A nanobody against a Bacillus PPC domain

Let's begin with a tyrosine on a loop of the target, whose ring is the meeting point for side chains from both CDR1 and CDR2 of a nanobody. The target is a PPC domain-containing protein from the Bacillus cereus group. Nothing here is measured: every structure is predicted, and every effect rests on a computed rating of its interface.

Here is the target: MRGSLLGDDSLDVYKFTVAEPRNLHIAVQNENKIGMTWVLHHESDLQQYVAYGKEQGDSIIESYQAKPGTYYLYVYKYTNQNGTYQLSIN

And here is the starting nanobody: QLQLVESGGGLVQPGGSLRLSCEASGFNFEFMVMYWYRQAPGKQRELVAFISPDGRTGYADSVKGRFTISRDNAKNTVYLQMNSLRPEDTAIYYCVTKVVLRGRLVEYWGKGTPVTVSS

Numbering runs sequentially along each chain, with no antibody scheme. Our tyrosine is target Y78, and the binder's V33, Y35, F50 and S52 gather around it. Nearby, binder F31 lies along target residues Y49 to Y52, while CDR3 reaches target Y74 and Y76. Each trial makes one or more substitutions in the baseline, the best design so far, and is compared with it.

Trial 1. L105I, in CDR3, underperforms in silico. The leucine rests against target S10, L11 and Y76, whereas the isoleucine variant cannot be placed on the target with confidence. These side chains are equal in size, so the position of the branch probably matters.

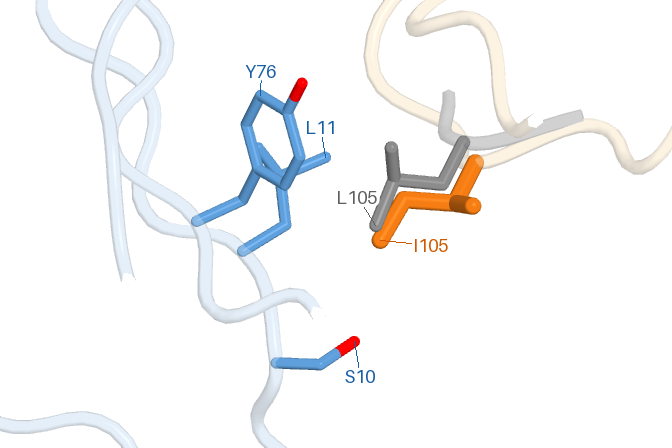
L105I beside target S10, L11 and Y76, with the old side chain gray, the new one orange and target residues blue. Throughout, dashed lines are the polar contacts of just the one model drawn; the text counts only contacts that most of the models share.

Trial 2. With N28I/Y35F/G103I, the modelled interface deteriorates sharply. In CDR1, N28 lies against target Q48, and Y35 hydrogen-bonds to the backbone of target Y78. In CDR3, G103 only grazes target L11, V13 and Y74. The variant has no reliable placement, and we cannot single out a cause.

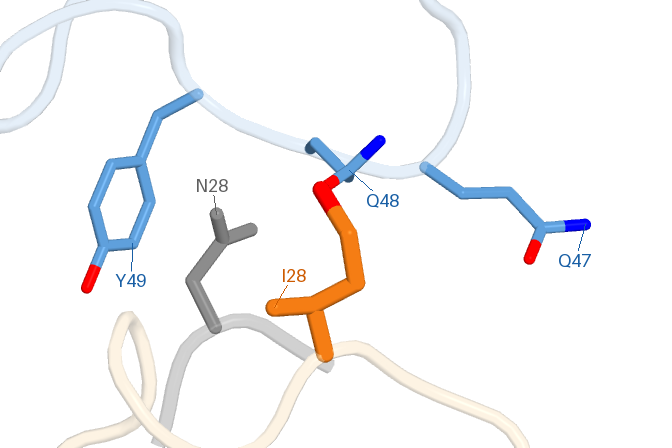
N28I with target Q47, Q48 and Y49.

Trial 3. N28T/V100L/L101R is far inferior by the score. Besides position 28, this alters CDR3, where V100 contacts target Y74 and makes a backbone hydrogen bond to target Y49, and L101 leans on target Q47. A larger residue at 100 might crowd that arrangement, but the new geometry is too uncertain to tell.

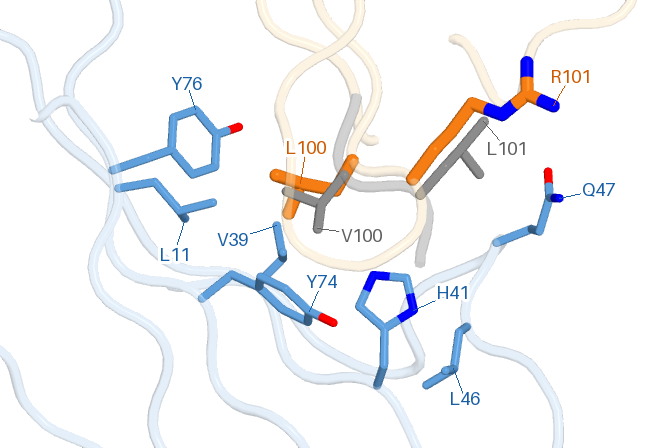
V100L/L101R among target residues including Q47, Y74 and Y76.

Trial 4. L105M makes the modelled interface deteriorate. Methionine is hydrophobic too, but longer and more flexible, and leucine's contacts with target S10, L11 and Y76 give way to an uncertain pose. As with isoleucine, the inference is that this patch is sensitive to shape.

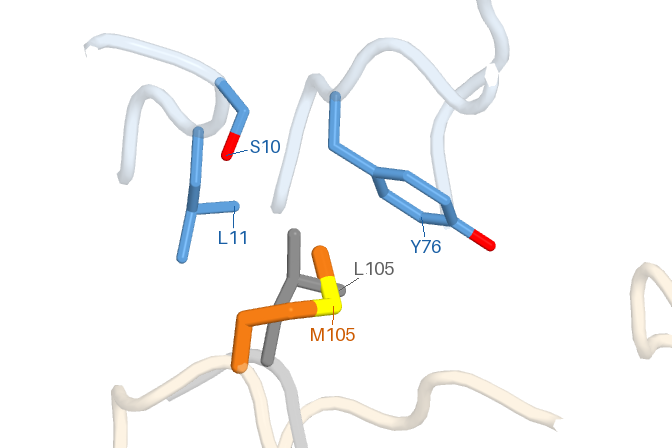
L105M with target S10, L11 and Y76.

Trial 5. N28D/R104Q/L105I underperforms badly in silico. It puts an acid beside target Q48, removes a CDR3 arginine that skims target L11, and repeats the isoleucine at 105. No dependable pose emerges. L105I is unfavorable alone, so it may account for part of the loss.

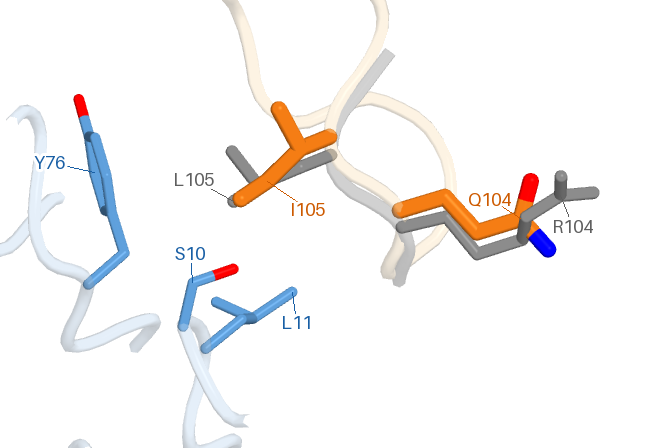
R104Q/L105I near target S10, L11 and Y76.

Trial 6. With P53M, in CDR2, the modelled interface improves. Proline contacts target Y52, and methionine keeps that contact while extending to T37 and V39 on a target strand. Its longer nonpolar chain plausibly covers surface that proline cannot reach. Meanwhile, binder V100 gains target Y76, and binder L105 loses target S10 and L11. P53M joins the baseline.

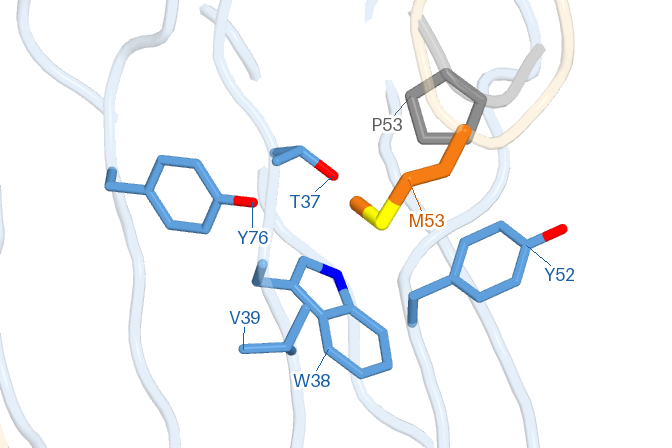
P53M with target residues including T37, V39 and Y52.

Trial 7. F27T/S52I/M53W falls far below the baseline by the score. In that baseline, F27 of CDR1 contacts target Y49, while in CDR2, S52 sits against target Y78 and M53 covers target T37, V39 and Y52. Enlarging adjacent CDR2 residues may overfill the space, though we have no trustworthy pose to check.

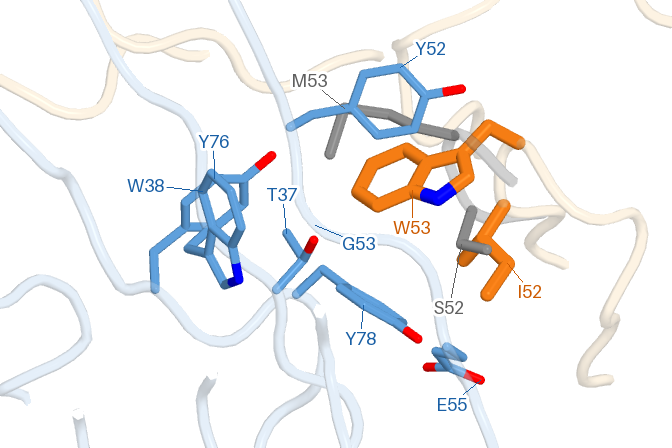
S52I/M53W amid target residues including T37, Y52 and Y78.

Trial 8. V99I, in CDR3, is inferior by the score. Valine only brushes target Y49, and the slightly larger isoleucine does the same. The contacts do not explain this result.

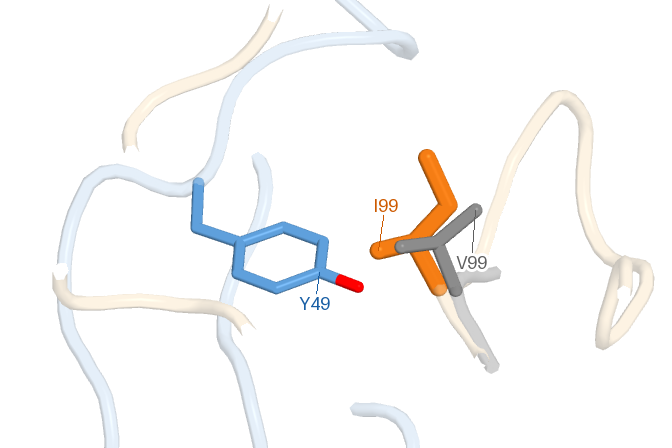
V99I next to target Y49.

Trial 9. S52G/L101V/L105D underperforms in silico by a wide margin. The nanobody adopts a different pose, in which position 52 loses target Y78 and position 101 moves from the edge of target Y49 onto Y78. Binder D105 contacts and hydrogen-bonds to target Y49, where leucine lay on target Y76. A charge may suit that aromatic patch poorly, but its effect is not isolated.

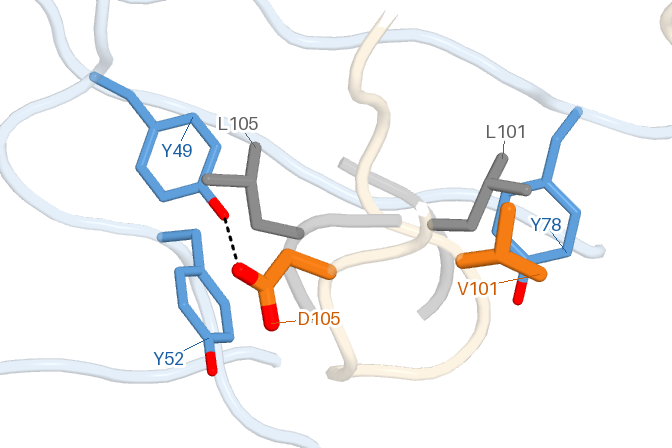
L101V/L105D with target Y49, Y52 and Y78, the old binder laid onto the new pose.

Trial 10. F27G/N28Q/L101R outperforms the baseline in silico. Glycine at 27 gives up target Y49. However, where N28 has no stable partner in the baseline, the longer Q28 lies against target Q48 and Y49 and hydrogen-bonds to the Y49 backbone. Binder R101 adds a hydrogen bond to target Q47, binder F31 gains target V50, and binder V100 loses target Y76. We cannot divide the credit, and all three substitutions carry forward.

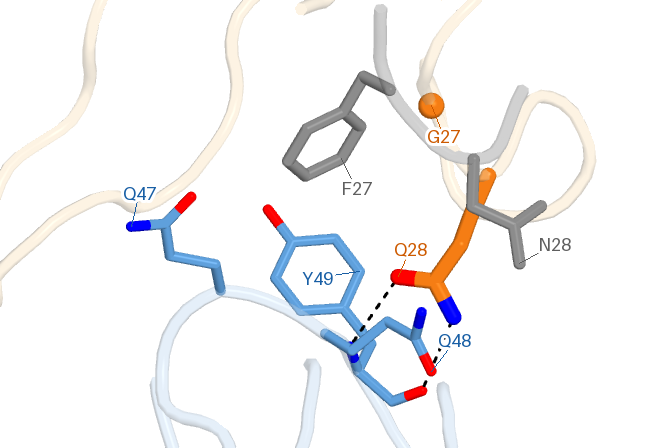
F27G/N28Q beside target Q47, Q48 and Y49.

Trial 11. Under E30D/V33W/L105F, the modelled interface deteriorates greatly. In CDR1, E30 scarcely meets target Y52, but V33 sits against target Y78. Binder L105 now contacts target L11 and Y76. Large rings at 33 and 105 could disrupt a close fit, although the variant's placement is too doubtful to confirm that.

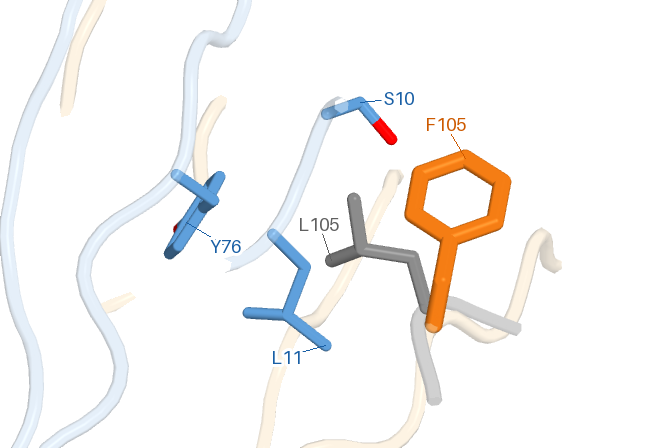
L105F with target S10, L11 and Y76, the variant laid onto the earlier design's pose.

Trial 12. D54N, in CDR2, is superior by the score. Aspartate contacts target K54 and E55 and hydrogen-bonds to the E55 backbone, but it also holds a negative charge near that glutamate. Asparagine keeps those contacts and adds a hydrogen bond to the backbone of target G53. The likely explanation is that a neutral amide of similar shape removes the repulsion while supplying a donor. This becomes the baseline.

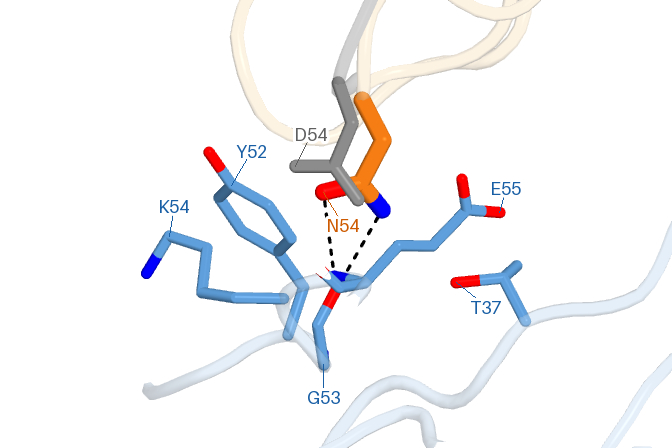
D54N with target residues including G53, K54 and E55.

Trial 13. Q28S/M53L/N54Q underperforms in silico. The short serine at 28 hardly reaches target Q48, losing glutamine's packing and its hydrogen bonds to Q48 and the Y49 backbone. Binder L53 retains target T37 and Y52. Binder Q54 still bonds to target G53, but trades the E55 backbone bond for one to T37 and loses K54. The contacts point toward positions 28 and 54 without separating them.

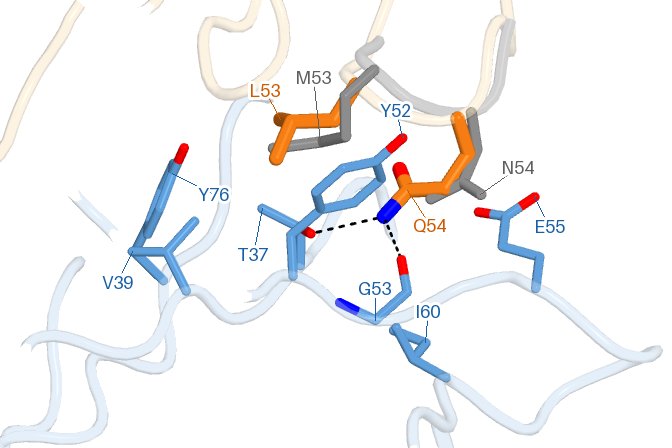
M53L/N54Q among target residues including T37, Y52, G53 and E55.

Trial 14. By the score, F31S/N54D/R101P is inferior. Serine at 31 loses target V50 and A51, and aspartate at 54 forfeits the bond to target G53 while restoring the charge beside E55. Position 101 stays peripheral, and binder M53 loses target Y52. New CDR3 contacts, including a backbone hydrogen bond between binder R102 and target L46, apparently do not compensate.

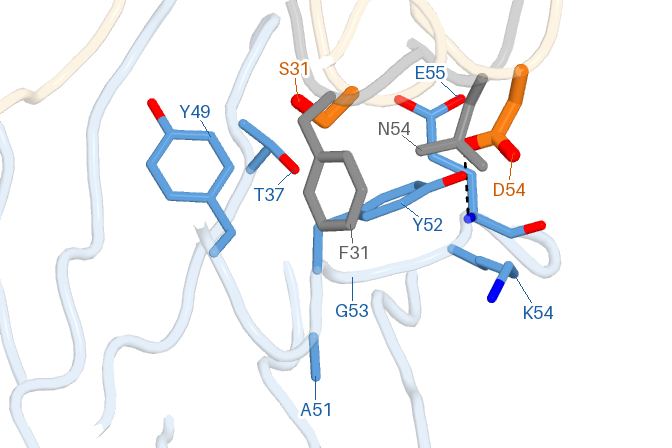
F31S/N54D with target residues including Y49, A51, Y52 and E55.

Trial 15. With F31L alone, in CDR1, the modelled interface deteriorates. Phenylalanine spans target Y49, V50, A51 and Y52, whereas leucine, like serine, keeps only the tyrosines. The broad ring seems to cover this stretch better, even though the variant gains contact between binder V100 and target Y76, and a hydrogen bond from binder R101 to the backbone of target Q47.

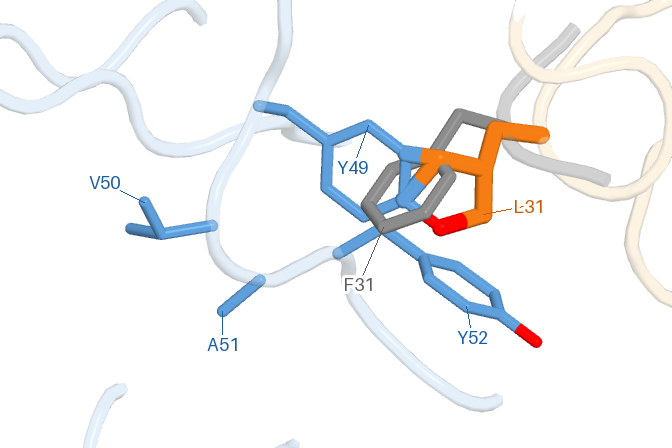
F31L along target Y49, V50, A51 and Y52.

Trial 16. Y35F, in CDR1, performs about level with the baseline in silico. Removing the hydroxyl removes the hydrogen bond to the backbone of target Y78, but the ring settles against that residue, and binder L105 picks up target S10. The bond therefore looks dispensable here. The baseline keeps Y35.

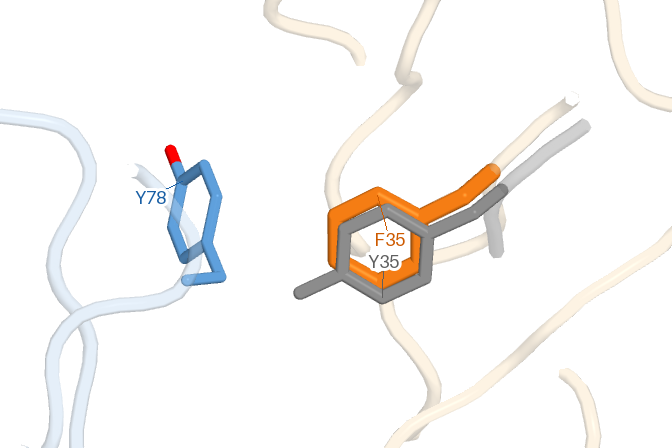
Y35F beside target Y78.

Trial 17. F50S/N54P/R101Q is greatly inferior by the score. In CDR2, F50 covers target Y78 and T79, while serine only grazes Y78. Proline at 54, which has no hydrogen to donate, touches target E55 but loses the bonds to the G53 and E55 backbone. Position 101 loses only a faint contact with target Q47, so the CDR2 substitutions are the likelier causes.

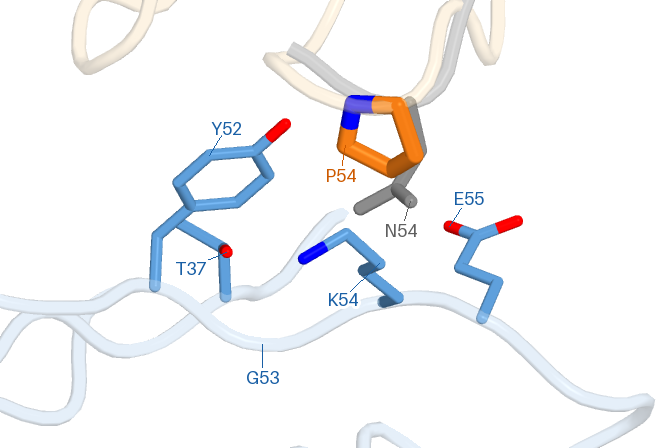
N54P with target residues including G53, K54 and E55.

Trial 18. F50N/N54V/R101N underperforms the baseline in silico. Asparagine at 50 merely skims target Y78 and T79, and binder N101 finds no lasting partner. Valine at 54 still rests on target K54 and E55, but the hydrogen bonds to the target backbone are gone. Again, aromatic packing and polar contacts disappear together, so we cannot apportion the loss.

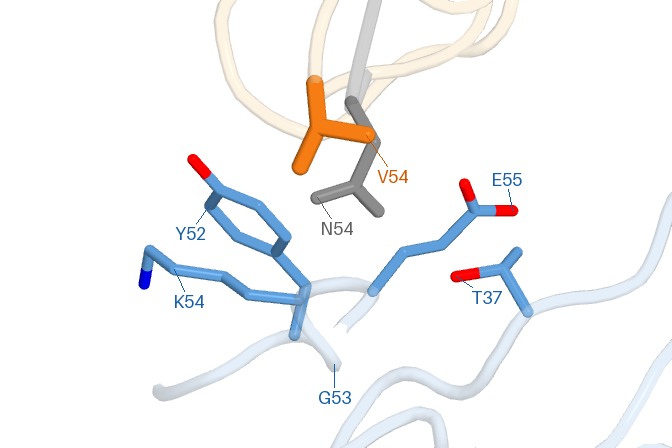
N54V near target residues including G53, K54 and E55.

The best design overall is the one from trial 12. It carries F27G/N28Q/P53M/D54N/L101R, far outperforms the start in silico, and has a confidently predicted interface.

Here is its sequence: QLQLVESGGGLVQPGGSLRLSCEASGGQFEFMVMYWYRQAPGKQRELVAFISMNGRTGYADSVKGRFTISRDNAKNTVYLQMNSLRPEDTAIYYCVTKVVRRGRLVEYWGKGTPVTVSS

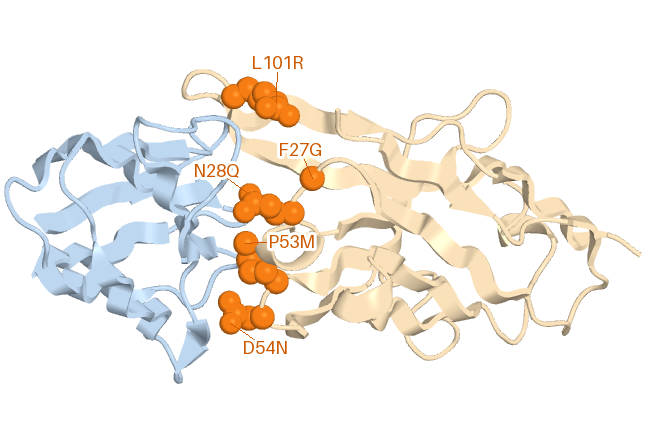
The whole final complex, with the target pale blue, the binder pale orange and the side chains that differ from the start as orange spheres.

So what does this target want from a binder? The predictions favor well-fitted packing around its tyrosines. That means an aromatic ring at binder position 31, along target Y49 to Y52, and leucine at 105, against target Y76. The best model also keeps binder V100 on target Y74 and surrounds target Y78 with binder V33, F50, S52 and a ring at 35, whose hydroxyl appears optional.

The predictions also favor a long nonpolar side chain at binder position 53, reaching target T37, and neutral amides that hydrogen-bond to the target's backbone. Asparagine at 54 has the support of a single substitution, while glutamine at 28 is supported only together with G27 and R101.

They disfavor an acid beside target E55, smaller side chains at binder position 31, isoleucine at 99, and isoleucine or methionine at 105. More tentatively, because the evidence comes from combined substitutions, they argue against losing the ring at 50, adding bulk at 33 or 52, and placing tryptophan at 53.